# Mutating a Minibinder Against a Triatomine Salivary Lipocalin

The binder covered a stretch of β-sheet and its neighbouring loops on a salivary lipocalin from Triatominae, the blood-feeding kissing bugs. The strands of this surface offered leucine, valine, alanine and phenylalanine side chains, interspersed with polar and positively charged ones. The loops added further polar groups and another phenylalanine.

Target sequence: MKTCIALTFVGILTCAYAKHVTSGNCEEPNEDKMKNFDHTKLFKGTWYVSHVKKVPSPNVCHNFTVNQKDGKYIFGLGKEGNVNKVDCTAKKKETNLKKLTFNCISDNNVAFQSVYIVLGTDYDDYAVFYNCATLFGRKADNYVVIRRESGNEEIPEEAKGLTDNLNLNKCSEIKKRKAV

Starting sequence of the 64-residue minibinder: NKAYEKALRIIFMLKWLEGDPEFSLDLSGEEQLAAAKKYAEENPEYREMLKEIYEKYKDEYGEQ

This is the structural model for those sequences.
């Protein structure tokens, strides 16, 4: 089965033996569904992950806090004392773009980008986004629902059009698998 | 070997980005390298990725 099927679709190459397709290409979900987006209202304060599409491990269900300083959005991960293991920054721009790119660097000097594409939010309760981190031409991406209230897993009615086809997993269910 | 070490750090960070709990930011720098090395030894696709990263960075560190 090493012969690629060229007769099925023009421009699509199908190989029965392609075991790993390594792509650095993030998805580009349609951003037109949210008209008056204001990133200054979204990228502040604390958010709690309630749902994820991909579950490589239970630890995808975490929280994060975004601060603003010197015209930038800033968050850190893996805090040890007063030092973060990963620091991420994005410049605050004058435009109301639904796509923000954070430039991240680890304490071991590995630099990567993390792109957030906002699919919908009301700023004060929920957001749905696509996140794609890229490093060395590879990607780690997910669809995520975040909430201002920890433990709230009821998807708001206005968000169901965004989430119904994503086959999301609840973080409460993911965490139960660890608690055996 | 700086290029090899860089490649292991990149693999660690990719696994952490994927949410793998064994690739915790709580690990020391040495523990991070050991975890990435073990994972690449046990997982063929990451073994090939380690080679790709090393080949990309080896010229950068050895060019001068």

All structures and outcomes described here were predicted by computation, and none was measured in an experiment.

In the starting design, binder helix 1 laid Ile10, Met13, Leu14, Trp16 and Leu17 against the target's strands. Leu25, in the binder loop that followed, lay near target Leu77 and Lys85, and Gln32 of helix 2 hydrogen-bonded to target Asn108. Helix 3 met target Phe136 and Arg138. Each step was made on the baseline, the best design up to that point, and compared with it. Mutations always refer to binder residues.

## Step 1: Leu17→Arg

The mutation Leu17→Arg was predicted to diminish binding greatly. Leu17 had rested against target Phe112 and Ala133, and with arginine in its place the binder could not be positioned reliably. A long, charged side chain was probably ill suited to this nonpolar patch, where it would shed water without gaining a partner. The starting design remained the baseline.

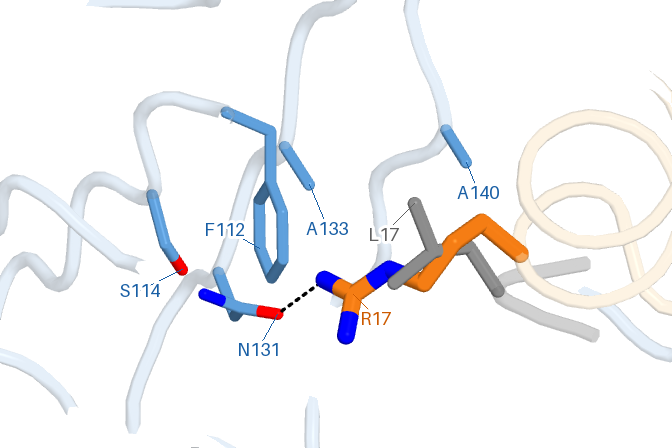
Leu17→Arg near target Phe112 and Ala133, with the old side chain in gray, the new one in orange and target residues in blue. The close-ups each come from a single predicted structure, whose polar contacts are dashed; a bond that most other predictions lack is treated as absent in the text.

## Step 2: Met49→Leu/Ile53→Leu

With Met49→Leu/Ile53→Leu in helix 3, predicted binding was weaker, and the pair was dropped. Leu53 still met target Phe136, as isoleucine had, but Leu49 lost methionine's contact with target Arg138. The binder also shifted, separating its Trp16, Leu17 and Gly19 from target Val86, Phe112 and Ser57, respectively. Both exchanges preserved hydrophobicity, which suggested that shape mattered, although neither could be blamed individually.

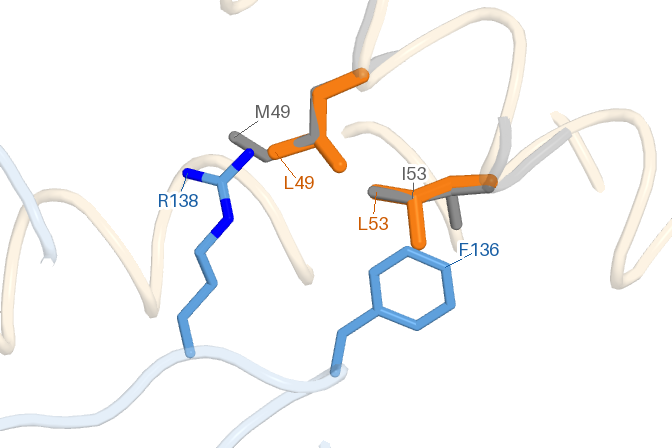
Met49→Leu/Ile53→Leu beside target Phe136 and Arg138, with the old binder superimposed on the new pose.

## Step 3: Leu17→Ile/Ile53→Glu

Predicted affinity fell sharply with Leu17→Ile/Ile53→Glu, so the baseline stood. Leu17 had touched target Phe112 and Ala133, and Ile53 target Phe136, but the variant yielded no dependable complex. A carboxylate against an aromatic ring was a plausible cause. The β-branched isoleucine, bulkier near the backbone than leucine, may also have contributed.

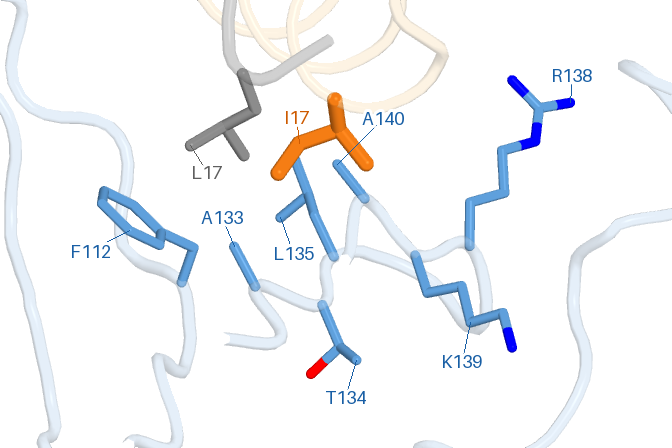
Leu17→Ile among target Phe112, Ala133, Leu135 and Ala140.

## Step 4: Trp16→Phe/Leu27→Trp

The predicted effect of Trp16→Phe/Leu27→Trp was negative, and neither was kept. Trp16 had spanned target Leu77, Val86 and Phe112, whereas the smaller phenylalanine reached only Leu77. In the binder loop, Trp27 lost the backbone hydrogen bond that Leu27 had made to target Lys85 and found no lasting partner. Either loss could have outweighed a new contact between binder Met13 and target Leu135.

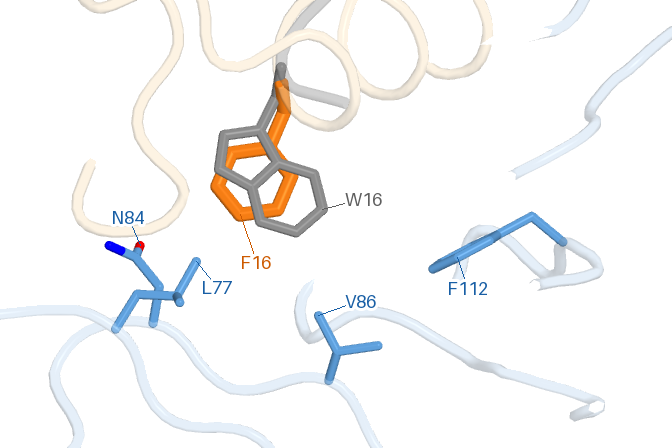
Trp16→Phe with target Leu77, Val86 and Phe112.

## Step 5: Met13→Val/Leu14→Met

Met13→Val/Leu14→Met left predicted binding about the same and was not adopted. In helix 1, Val13 kept target Val110 while exchanging Ser106 for Leu135. Met14 retained target Leu135 and Arg138 and added Phe136, and binder Arg9 gained a hydrogen bond to the backbone of target Asn108. These positions appeared to accept other nonpolar shapes, though opposing effects might have cancelled.

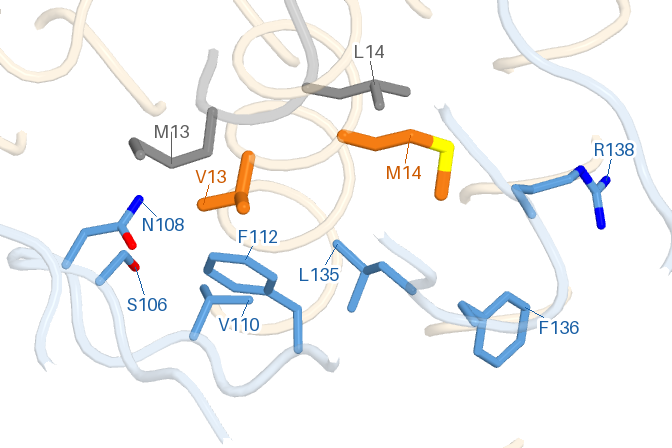
Met13→Val/Leu14→Met with target Ser106, Val110, Leu135, Phe136 and Arg138.

## Step 6: Glu52→Pro

Predicted affinity hardly moved with Glu52→Pro, and the baseline was retained. Glu52 had leaned on target Phe136 and formed a salt bridge with target Arg138, while proline only grazed Phe136. Since proline also tends to disturb helices, the result suggested that the glutamate offered little net benefit. Surface salt bridges often contribute little because water competes for both charges.

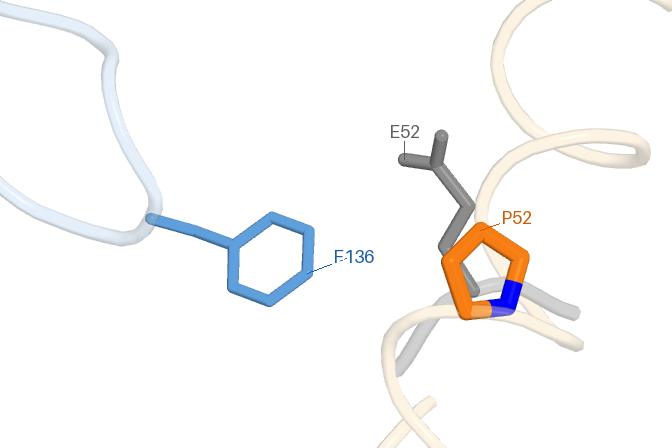
Glu52→Pro next to target Phe136, with the old binder overlaid on the new pose.

## Step 7: Leu25→Phe

For Leu25→Phe in the binder loop, the predicted effect was neutral, and leucine stayed. It had contacted target Leu77, Gly78, Lys85 and Val86, whereas the ring lay against Lys85 and Ser106. Binder Trp16 lost target Phe112, while binder Leu14 and Glu18 gained target Val21 and His20, respectively. The gains and losses apparently balanced.

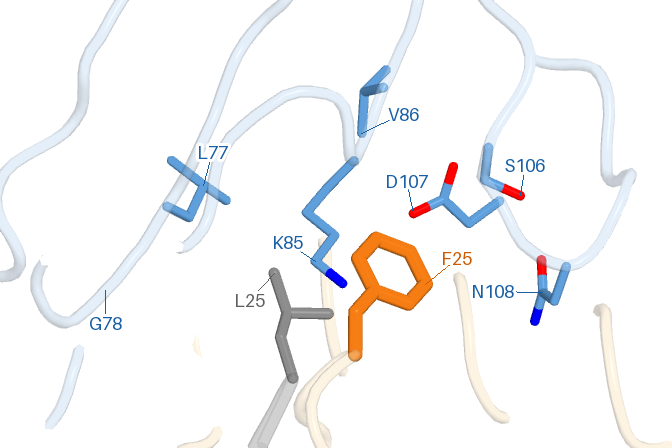
Leu25→Phe with target Leu77, Gly78, Lys85, Val86 and Ser106.

## Step 8: Ile53→Asn

Ile53→Asn made predicted binding far weaker and was discarded. Isoleucine had pressed against target Phe136, and after the exchange the binder's placement became uncertain. Asparagine is similar in size but polar, so this single mutation pointed to a need for a hydrophobic side chain at position 53. That reading also fitted the glutamate variant of step 3.

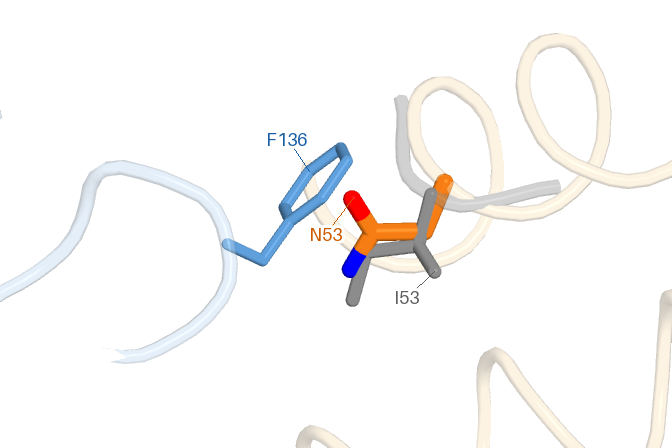
Ile53→Asn beside target Phe136, with the variant superimposed on the earlier design's pose.

## Step 9: Leu25→Ile/Glu45→Met

Together, Leu25→Ile/Glu45→Met were predicted to diminish binding, leaving the baseline unchanged. Ile25 gave up leucine's site around target Leu77 and Val86 and touched Asn84 instead. Position 45 in helix 3 merely brushed target His20 before and after. The altered loop contacts were the likelier explanation, but the paired mutation could not establish it.

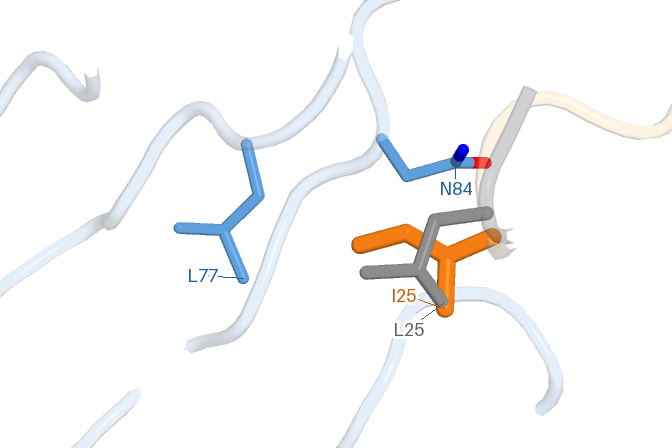
Leu25→Ile near target Leu77 and Asn84, with the old binder overlaid on the new pose.

## Step 10: Asp20→Lys/Lys56→Trp

The predicted effect of Asp20→Lys/Lys56→Trp was strongly negative, and both were set aside. Asp20 in the binder loop had only skimmed target Ser57, and Lys56 in helix 3 had lain against target Phe136. No trustworthy arrangement emerged for the variant, so the contacts could not show whether the charge reversal, the bulky indole or both were responsible.

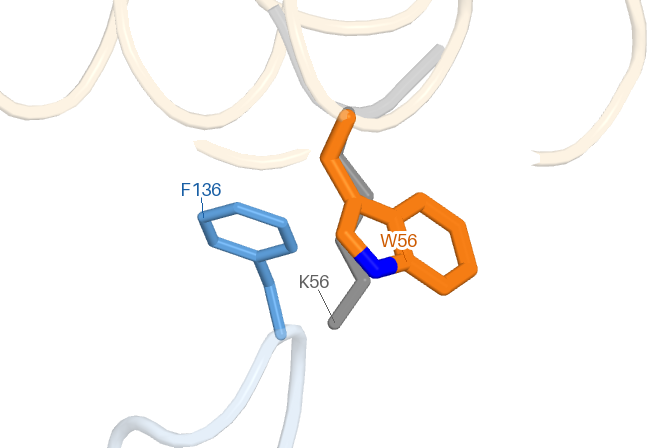
Lys56→Trp beside target Phe136, with the variant placed on the earlier design's pose.

## Step 11: Ile10→Leu

Predicted affinity fell with Ile10→Leu, so isoleucine was kept. Both isomers contacted target Leu135, but the variant lost the hydrogen bond from binder Lys6 to the backbone of target Asn109. Moving the side chain's branch point may have changed how the beginning of helix 1 sat on the target.

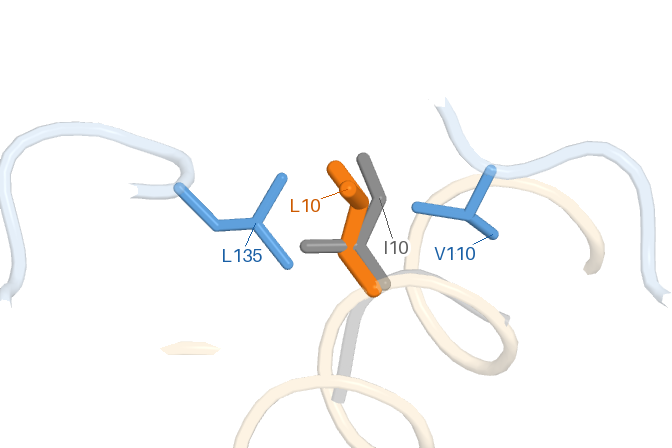
Ile10→Leu with target Val110 and Leu135, with the old binder superimposed on the new pose.

## Step 12: Trp16→Phe/Ile53→Leu

Predicted binding was much weaker for Trp16→Phe/Ile53→Leu, which was not carried forward. The original residues had engaged separate parts of the target, Trp16 the strands around Val86 and Ile53 the loop at Phe136. The variant had no well-defined binding position. Each mutation had appeared in a less damaging pair, in steps 4 and 2, so disturbing both sites at once may have left too little to seat the binder.

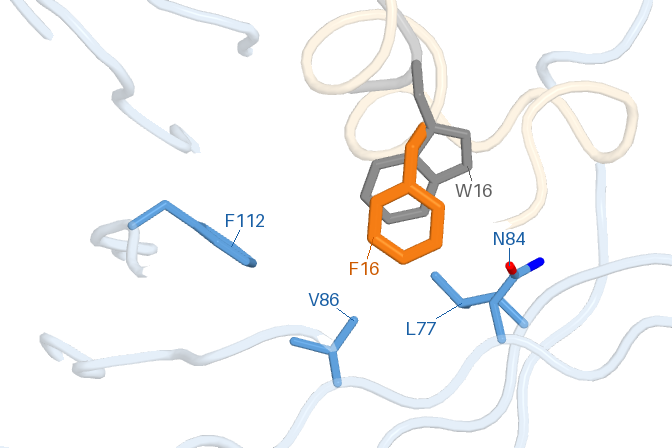
Trp16→Phe among target Leu77, Asn84, Val86 and Phe112.

## Step 13: Glu45→Ile

Glu45→Ile had no appreciable predicted effect, and the baseline held. Glutamate had been in marginal contact with target His20, and isoleucine made no consistent contact. The binder shifted, and its Glu18 came against target Val21. The added hydrophobic surface presumably brought no benefit because it had nothing to cover.

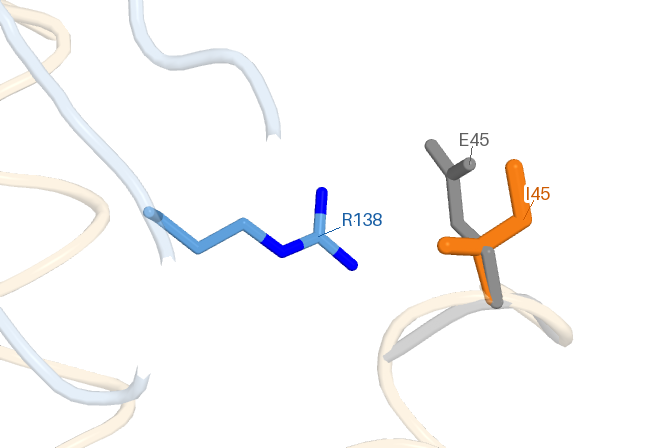
Glu45→Ile and target Arg138, with the old binder overlaid on the new pose.

## Step 14: Leu14→Thr

With Leu14→Thr, predicted affinity stayed roughly level, and the mutation was not retained. Threonine preserved leucine's contact with target Leu135 but no longer reached Arg138. Meanwhile, binder Arg9 hydrogen-bonded to the backbone of target Asn108, and binder Met49 met target Phe136. As in step 5, position 14 seemed tolerant, here accepting a smaller and more polar residue.

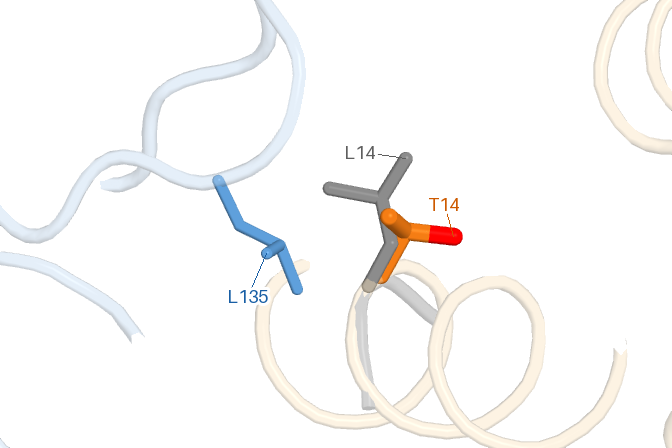
Leu14→Thr beside target Leu135, with the old binder placed on the new pose.

## Step 15: Glu45→Ser/Glu52→Asp

Glu45→Ser/Glu52→Asp left predicted binding essentially unchanged, and the starting design was still the baseline. Ser45 lost the faint contact with target His20. The shorter Asp52 gave up target Phe136 and the salt bridge to Arg138, and only brushed target Lys19. Once again, the salt bridge appeared dispensable.

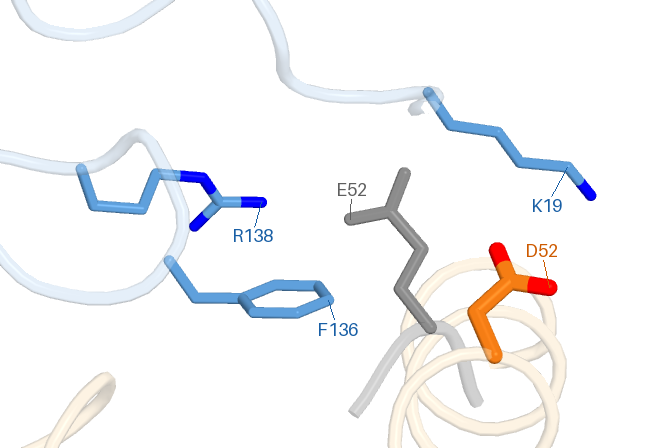
Glu52→Asp with target Lys19, Phe136 and Arg138.

## Step 16: Leu25→Val

On its own, Leu25→Val was predicted to diminish binding, and it was rejected. Valine left leucine's site at target Leu77, Gly78, Lys85 and Val86 for Val83 and Asn84, much as isoleucine had in step 9. Binder Trp16 also lost target Phe112, although that had happened without net cost in step 7. Since phenylalanine had been tolerated, the pattern suggested that this loop position needed longer reach or disfavored β-branching.

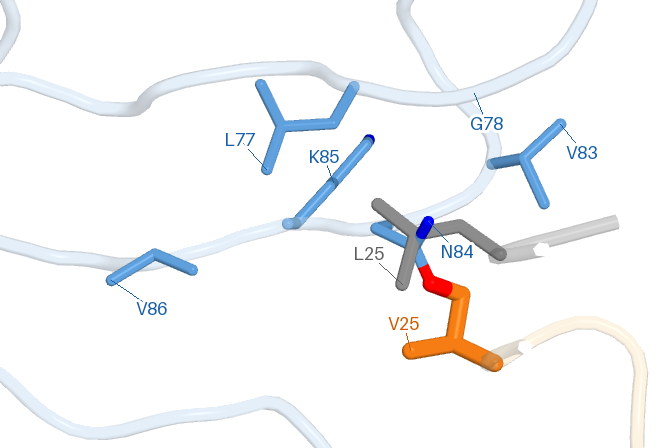
Leu25→Val with target Leu77, Gly78 and Val83 through Val86.

## Step 17: Arg9→Asn/Glu52→Ala

Predicted affinity rose with Arg9→Asn/Glu52→Ala, and this variant became the baseline. Asn9 in helix 1 lay against target Asn108, as arginine had. Ala52 kept target Phe136 without the salt bridge to Arg138, and that ring gained binder Met49 while losing binder Lys56.

Alanine favors helices and may have let helix 3 settle around the ring, while asparagine has less flexibility to lose on binding than arginine. Neither mutation was tested alone, however, and other replacements of Glu52 had been neutral, so the gain belonged to the pair.

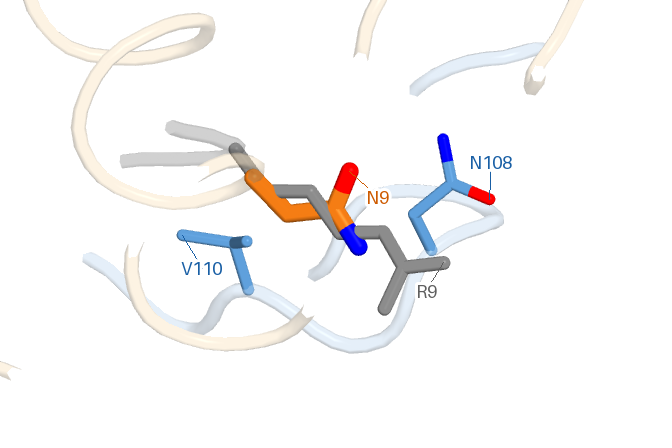
Arg9→Asn near target Asn108 and Val110.

## Step 18: Glu18→Asp

Added to the new baseline, Glu18→Asp was predicted to boost binding and was kept. Glu18, at the end of helix 1, had rested against target His20 and Val21. Aspartate maintained the Val21 contact and hydrogen-bonded to the backbone of both residues. Being one methylene shorter, it probably held its carboxylate at a better distance from the backbone amides. This apparently outweighed the loss of packing by binder Trp16 on target Leu77 and binder Leu17 on target Phe112, and of a backbone hydrogen bond from binder Leu25 to target Lys85.

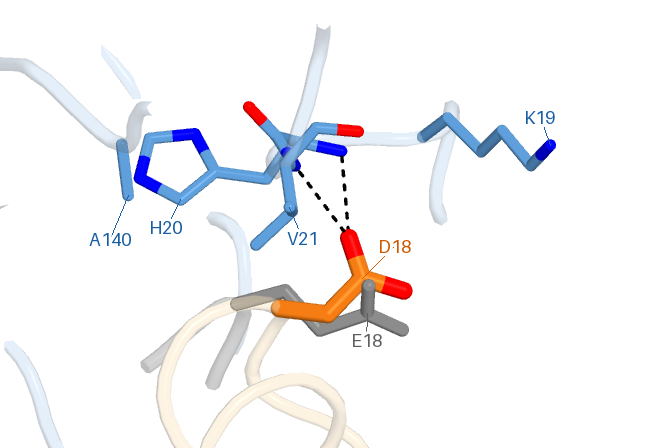
Glu18→Asp with target Lys19, His20 and Val21.

## The final design

The best design carried Arg9→Asn/Glu18→Asp/Glu52→Ala. Its predicted binding was far stronger than that of the starting design, and its interface was modelled with confidence.

Final sequence: NKAYEKALNIIFMLKWLDGDPEFSLDLSGEEQLAAAKKYAEENPEYREMLKAIYEKYKDEYGEQ

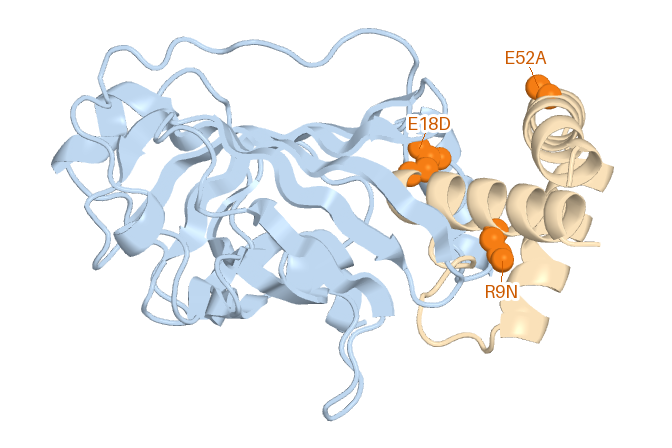
The final complex, with the target in pale blue, the binder in pale orange and the side chains from Arg9→Asn/Glu18→Asp/Glu52→Ala as orange spheres.

## What the target wanted from a binder

The predictions favored a hydrophobic face on helix 1 over target Val86, Val110, Phe112 and Leu135. Isoleucine was preferred to leucine at binder position 10, and position 14 was more permissive. Met13 could become valine, at least alongside Met14. Every variant that replaced Trp16 or Leu17 had weaker predicted binding, although Trp16 was never changed alone.

On helix 3, the predictions favored nonpolar packing around target Phe136, supplied in the final design by Met49, Ala52, Ile53 and a restored contact from Lys56. Ile53 had the clearest support, whereas position 45 and the salt bridge from position 52 seemed to matter little.

At the target's loops, the favored design used polar side chains for hydrogen bonds. Binder Asp18 engaged the backbone of target His20 and Val21, binder Asn9 the backbone of target Asn108, and binder Gln32 that same asparagine. The predictions argued against arginine at binder position 17, polar residues at 53 and β-branched residues at 25, as well as the combination of Lys20 with Trp56.